Shaping a nanobody against the epsilon subunit of ATP synthase

The starting design is a 120-residue nanobody, modeled with its CDR2 and CDR3 loops lying across a surface made mostly of β-strands. Its target is the F0F1 ATP synthase epsilon subunit of Aestuariivirga sp. All structures and binding effects described here come from computation, and none has been tested experimentally.

Target sequence: MALHFELVSPARLLFSGDVASVTLPGTEGEMGIYPGHSPLLSTLRPGIVTVTRDGGATERIFVRGGMAEVNPQGLTLLAEVAIPMAEFTADALARQIQAAEADLASAKPGEATRKATEAIDQLRALQTSI

Starting nanobody: QVKLQQSGGGLVQPGGSLRLSCAASESIVSNYAVGWYRQAPGNQRELVATILRLGITSYADSVKGRFTISRDNAKNTVYLQMNNLEPGDTAVYYCNLFRNSGVDDREDYWGQGTQVTVSS

Folding the sequences together gives this model.
């Protein structure tokens, strides 16, 4: 049995296909989505989506913001930012950190500040794991 | 083997409308995610509208409320309805059918491009 998974961001279509499972950074923590998962709707926190294909191969994609929806037909992620880990260069990562820092500078206290701070923390953690 | 034939572009005045079509040579539209992209001279290609295999649509902020993506699976054709066009919409528009098949393979099919020009 397979899970149909689609991921889109404003910049591009990133994934559309059948997979074994998806792990995503949901509002209440990391969530694993498998075929037959009950319906849900969740916002996305900054973090890594891990797509596991048949045969065990994985693909990792950084996401920031947006929504995840599970229904009987599959899982859809509408991310505000989505970047495959294979495409991260030091320069691309620096640009993402700068964008998140700009968001923080203009953020109202509360949710916007928390989201921007989490994004910066996640991106800097990725930067140090090179 | 799969060909995407685009049509429906042209010259239009500001405030006008156009409908772009993208017809596939095989009966595949229902199995792919669809994107409409545009590229103006000197700019990078940008995504303007999507309709996912599961039916969810999304739009770039710059076209939200003015553009509508749709598909007709029986005709194997994808459409982009563009209303209230502005000079900033001038670009070459490309349709894209996309999916991740099998083991680590991506399938991308692109139309040939359709010029849309919005000027008085």
């Amino acid at each position: 049995m397979a899970l149909h998974f689609e991921l889109v961001s404003p910049a591009r279509l990133l994934f559309s296909g059948d997979v074994a499972s998806v792990t995503l950074p949901g509002t209440e923590g990391e969530m694993g989505i498998y075929p037959g998962h009950s319906p849900l709707l969740s916002t996305l926190r900054p973090g890594i989506v891990t797509v596991t294909r048949d045969g065990g191969a994985t693909e990792r994609i950084f996401v920031r913001g947006g929504m995840a929806e599970v229904n009987p037909q599959g899982l859809t992620l509408l991310a505000e930012v989505a970047i495959p880990m294979a495409e991260f260069t030091a320069d691309a990562l620096a640009r993402q950190i700068q964008a998140a820092e700009a968001d923080l500078a203009s953020a109202k206290p509360g949710e916007a500040t928390r989201k921007a701070t989490e994004a910066i923390d996640q991106l800097r953690a990725l930067q140090t794991s090179i | 083997q799969v060909k995407l034939q685009q049509s429906g572009g042209g010259l239009v005045q500001p405030g006008g409308s156009l409908r772009l079509s993208c017809a596939a040579s095989e009966s595949i539209v229902s199995n792919y995610a669809v994107g409409w992209y545009r590229q103006a001279p000197g700019n990078q290609r940008e995504l303007v509208a999507t309709i996912l295999r599961l039916g969810i649509t999304s739009y770039a902020d710059s076209v939200k409320g003015r553009f509508t993506i749709s598909r007709d699976n029986a005709k194997n054709t994808v459409y982009l309805q563009m209303n209230n066009l502005e000079p900033g919409d001038t670009a070459v528009y490309y349709c894209n059918l996309f999916r991740n098949s099998g083991v680590d393979d991506r399938e991308d099919y692109w139309g040939q491009g359709t010029q849309v020009t919005v000027s008085s």

Residues are numbered sequentially along each chain, without an antibody numbering scheme. In CDR2, binder L52 rests against target E6 and V8, while R53 and L54 contact target H4 and form backbone hydrogen bonds to E6. In CDR3, binder F98 covers target L13 through S16, N100 hydrogen-bonds to S16, and R106 lies near target R12. Each variant is made from, and compared with, the working design, meaning the best one so far.

The substitution L52F is predicted to diminish binding sharply. The binder's leucine fits against target E6 and V8, whereas the phenylalanine variant cannot be placed reliably on the target. A rigid ring may be too bulky for this spot.

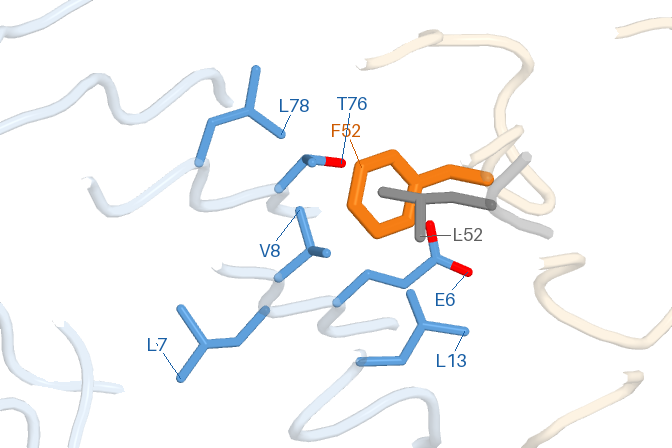
L52F near target E6 and V8, with the old side chain gray, the new one orange and target residues blue. Each close-up shows one of several predicted models, with close polar atoms joined by dashes; a bond that most other predictions lack is treated as absent in the text.

N100F, in CDR3, is also predicted to diminish binding greatly. The asparagine lies against target F15 and S16, pairing backbones with S16 and making a further hydrogen bond to its main chain. The variant has no dependable pose, but a plausible cause is that phenylalanine adds bulk and lacks the amide's ability to hydrogen-bond.

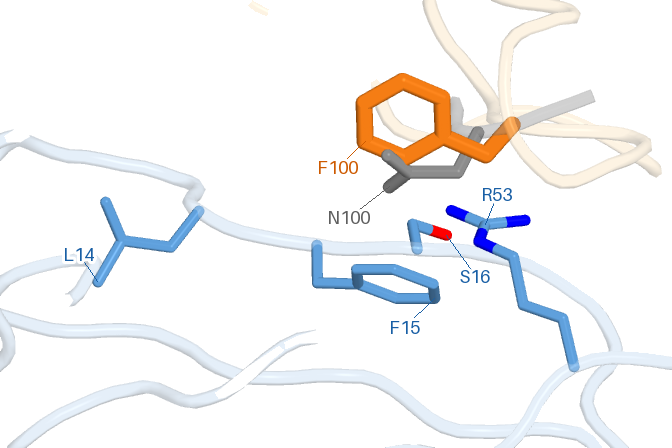
N100F beside target F15 and S16.

Combining T50L and I56M in CDR2 with F98W in CDR3 is expected to diminish binding severely. In the working design, T50 touches target L13, I56 meets T76 and L78, and F98 spans L13 to S16. Larger or longer side chains could crowd these sites, although the variant's uncertain placement leaves no way to tell which matters.

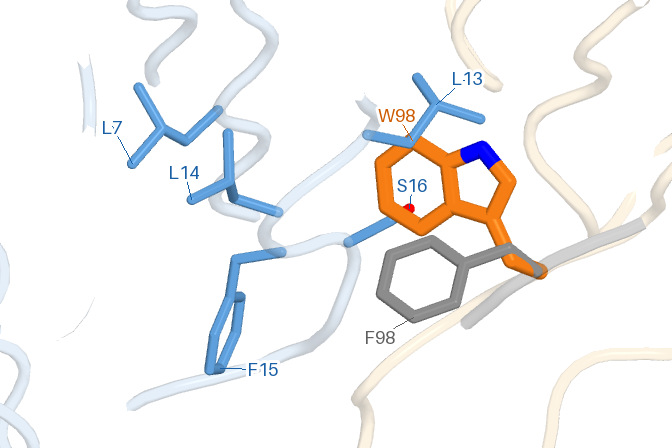
F98W near target L13 to S16, with the variant overlaid on the earlier pose.

With N100D, binding is predicted to diminish, though less drastically than with phenylalanine. No reliable pose emerges here either. Aspartate keeps asparagine's shape but is charged and cannot donate a side-chain hydrogen bond. Both results suggest that the backbone of target S16 suits a small, neutral donor.

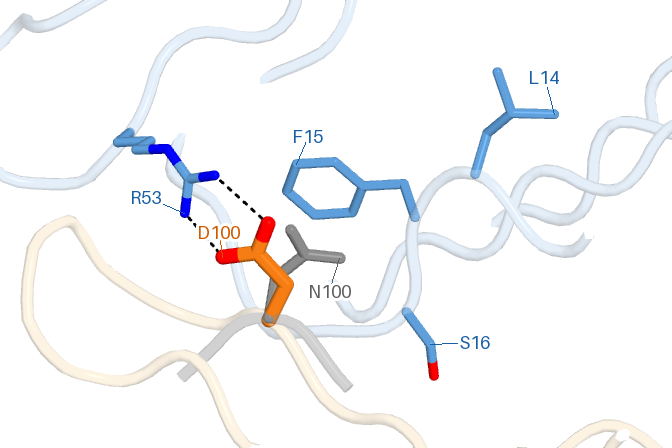
N100D beside target F15 and S16.

F98N is predicted to diminish binding by a wide margin. It replaces the ring covering target L13, L14, F15 and S16 with a short polar group, and the binder no longer settles convincingly. This single substitution suggests that burying that largely hydrophobic stretch is central to the interface.

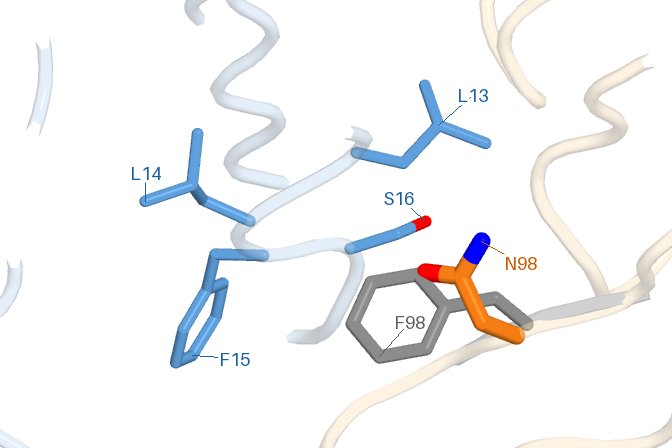
F98N opposite target L13, L14, F15 and S16.

The CDR2 substitutions T50R, R53S and I56G together are predicted to diminish binding greatly. They put a long cation where threonine touched target L13, remove the arginine that hydrogen-bonded to target H4, and delete the side chain meeting T76 and L78. Any of these could explain why the variant finds no trustworthy position.

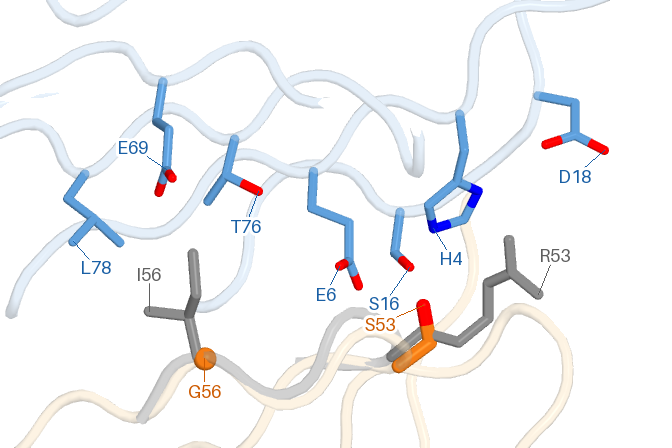
R53S and I56G near target H4, E6, T76 and L78, overlaid on the earlier pose.

R106V, in CDR3, is predicted to boost binding, and it becomes the working design. The binder's arginine sat close to target R12, placing two positive charges together. Valine makes no consistent contact with the target, so the benefit probably comes from relieving repulsion. Framework residue Y37 also gains a hydrogen bond to the backbone of target L13.

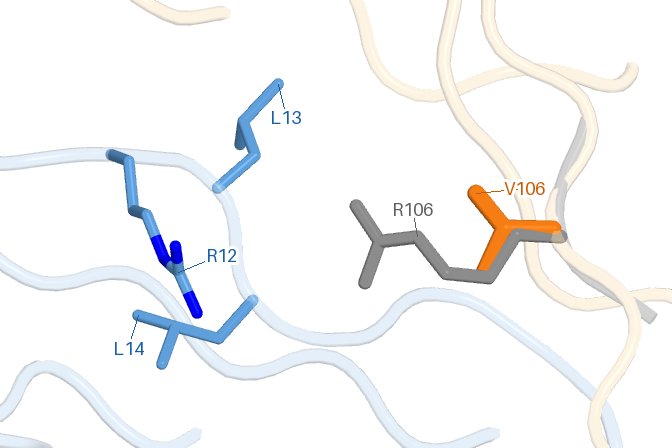
R106V near target R12, L13 and L14.

On this background, the CDR2 set T50D, L52D and L54I is expected to diminish binding sharply. The original residues touch target L13, E6, and the patch of H4, Q73 and G74, respectively. The new complex is too uncertain to read, but carboxylates seem poorly matched to hydrophobic L13 and acidic E6.

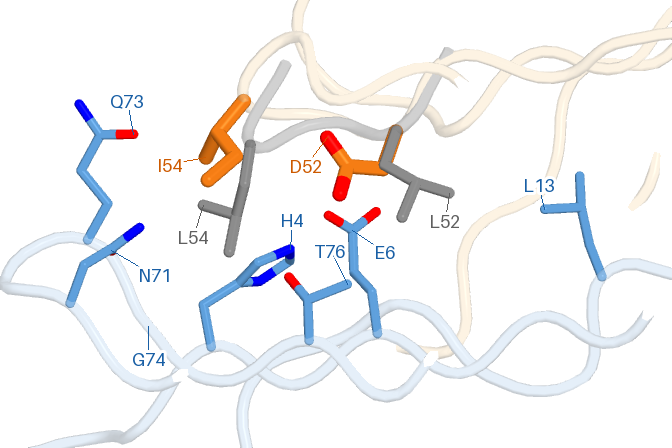
L54I and L52D near target H4, E6 and Q73, overlaid on the earlier pose.

A variant carrying L52G with the CDR3 substitutions R99L and S101E is likewise predicted to diminish binding greatly, and it lacks a credible pose. Binder R99 only grazes target S16, and S101 has no lasting contact. Loss of the leucine against target E6 is therefore a natural suspect, though the other changes could disturb CDR3.

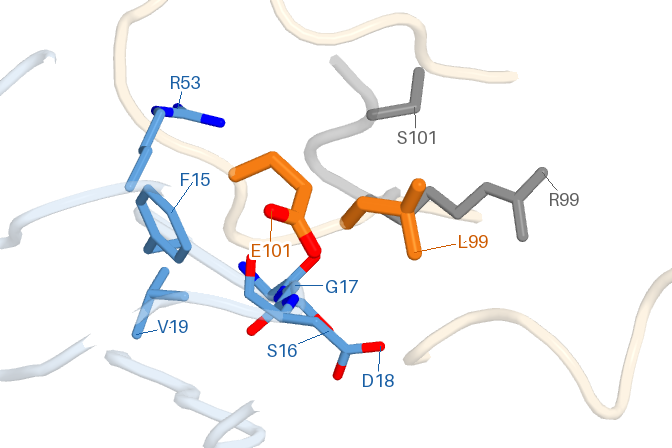
S101E and R99L near target F15, S16 and R53, overlaid on the earlier pose.

For V34Y in CDR1, combined with T50D and F98L, the prediction is severely diminished binding. All three binder positions border target L13: V34 only faintly, T50 directly, and F98 while also covering L14 and F15. Added bulk, a new charge or the missing ring might each account for the unresolved placement.

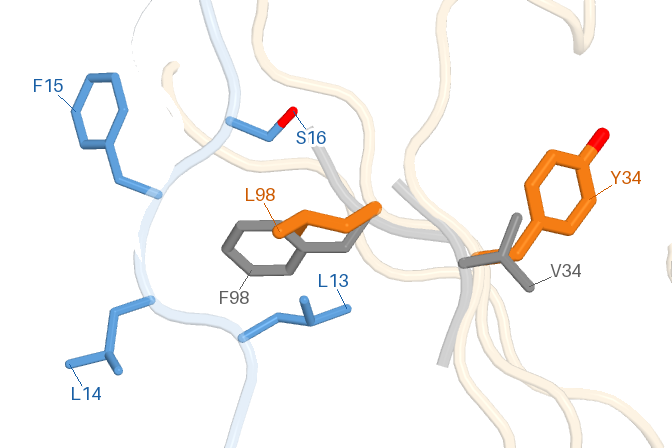
F98L and V34Y near target L13, L14 and F15, overlaid on the earlier pose.

L52V is predicted to diminish binding, although less than the preceding combinations. Valine still touches target E6, as leucine does, so the contacts alone do not explain the loss. Taken with L52F, the result suggests that this position depends on leucine's particular reach and shape as well as its hydrophobicity.

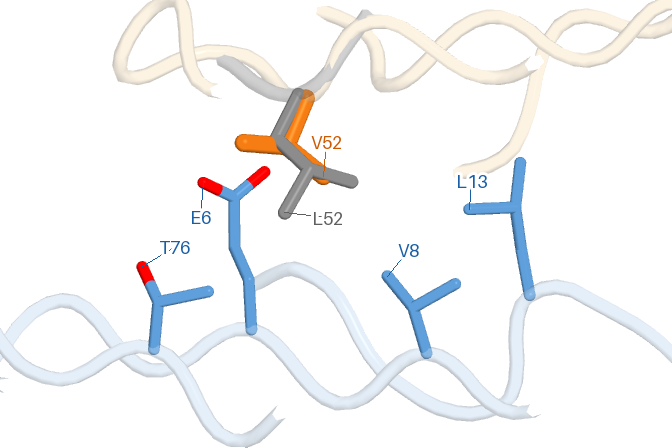
L52V beside target E6 and V8.

Introducing L54F together with the CDR3 substitutions N96F and F98V is expected to diminish binding greatly. Rings replace the leucine beside target H4, Q73 and G74 and an asparagine that just brushes L13, while the ring over L13 to F15 disappears. No pose can be trusted. The loss agrees with F98N, but cannot be assigned to position 98 alone.

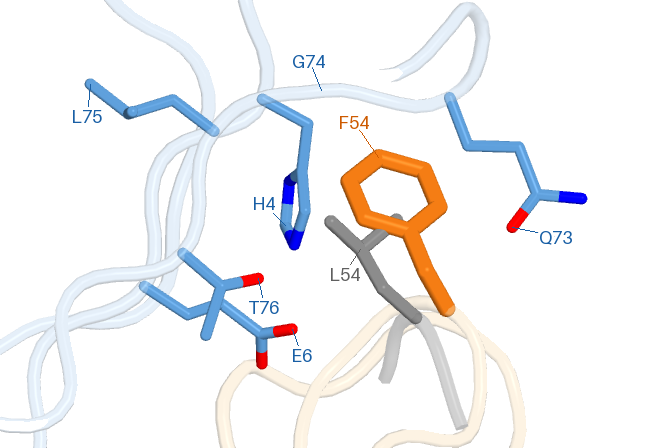
L54F near target H4, Q73 and G74, overlaid on the earlier pose.

G35N in CDR1, L54S in CDR2 and D104G in CDR3 are jointly predicted to boost binding, and all three pass into the working design. Binder N35 now rests against target L13, which glycine scarcely reached. S54 gives up leucine's contacts with target H4, Q73 and G74, but keeps the backbone hydrogen bond to E6 and adds another bond to that residue, as suits a hydroxyl beside a carboxylate. Position 104 remains only marginally in touch with target R53.

The surrounding contacts shift as well. Binder T50, L52 and S58 gain contact with target V8, while A33 and T50 leave L13 and Y37 loses its hydrogen bond. The new polar contact and the coverage of V8 are plausible sources of the gain, but no variant isolates any one substitution.

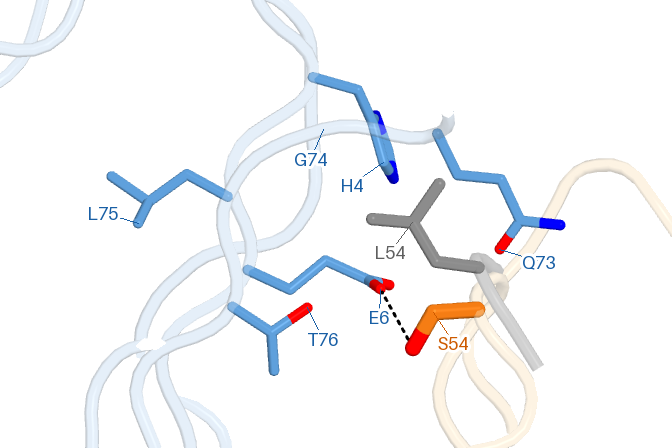
L54S near target H4, E6, Q73 and G74.

The combination L52W, S54T and F98T is predicted to diminish binding sharply, with no reliable placement. It brings a large ring to the site over target E6 and V8, adds a methyl group to the serine bonded to E6, and strips the ring from L13, F15 and S16. The changes at 52 and 98 resemble earlier unfavorable single substitutions, so little can be concluded about threonine at 54.

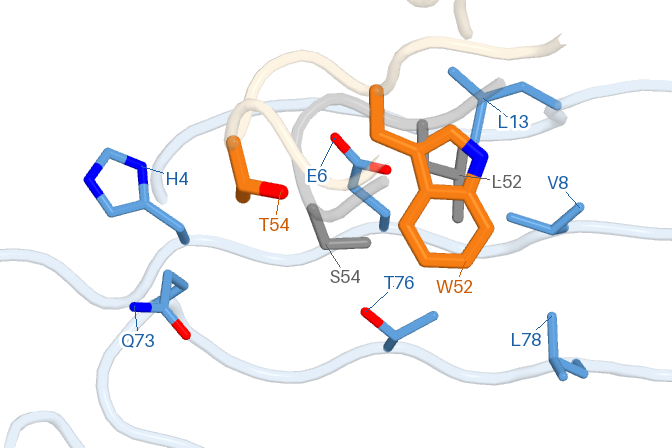
L52W and S54T near target E6 and V8.

R53Q in the binder's CDR2 is predicted to diminish binding greatly. Glutamine keeps the contact with target H4 and the backbone hydrogen bond to E6, and even adds a hydrogen bond to S16, while binder L52 loses contact with V8. These modest changes do not readily explain so large an effect. Arginine's positive charge may matter near acidic E6, although no salt bridge is seen.

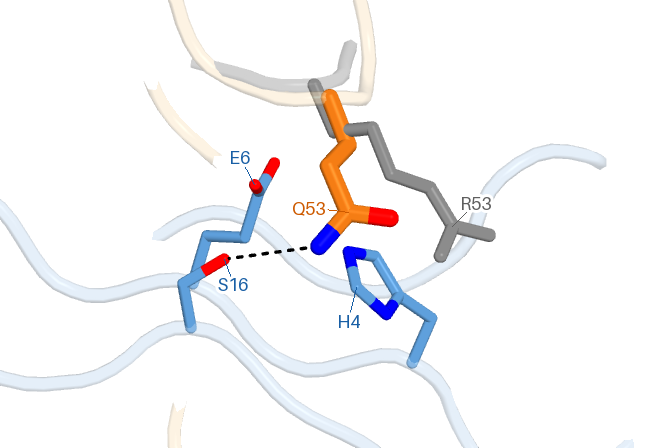
R53Q near target H4, E6 and S16.

The best design overall carries G35N, L54S, D104G and R106V. It is predicted to bind far better than the starting nanobody, with moderate confidence in its modeled interface.

Final nanobody: QVKLQQSGGGLVQPGGSLRLSCAASESIVSNYAVNWYRQAPGNQRELVATILRSGITSYADSVKGRFTISRDNAKNTVYLQMNNLEPGDTAVYYCNLFRNSGVGDVEDYWGQGTQVTVSS

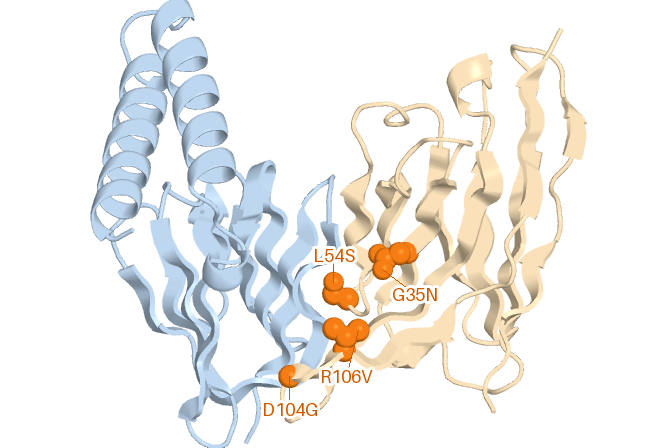
The final complex, with the target pale blue, the binder pale orange and side chains that differ from the start as orange spheres.

The predictions favor a binder that holds two neighboring parts of this target. Around target H4, E6 and V8, they favor leucine at binder position 52, arginine at 53 and, in the company of N35 and G104, a small hydrogen-bonding serine at 54. Along target L13 to S16, they favor phenylalanine at 98 and a neutral amide at 100. Binder N35, L47, T50, I56 and S58 complete the interface, though their individual importance is untested. The changes to avoid are a bulkier or shorter side chain at 52, loss of the arginine at 53, a small polar residue at 98, a ring or an acid at 100, and a positive charge at 106 facing target R12.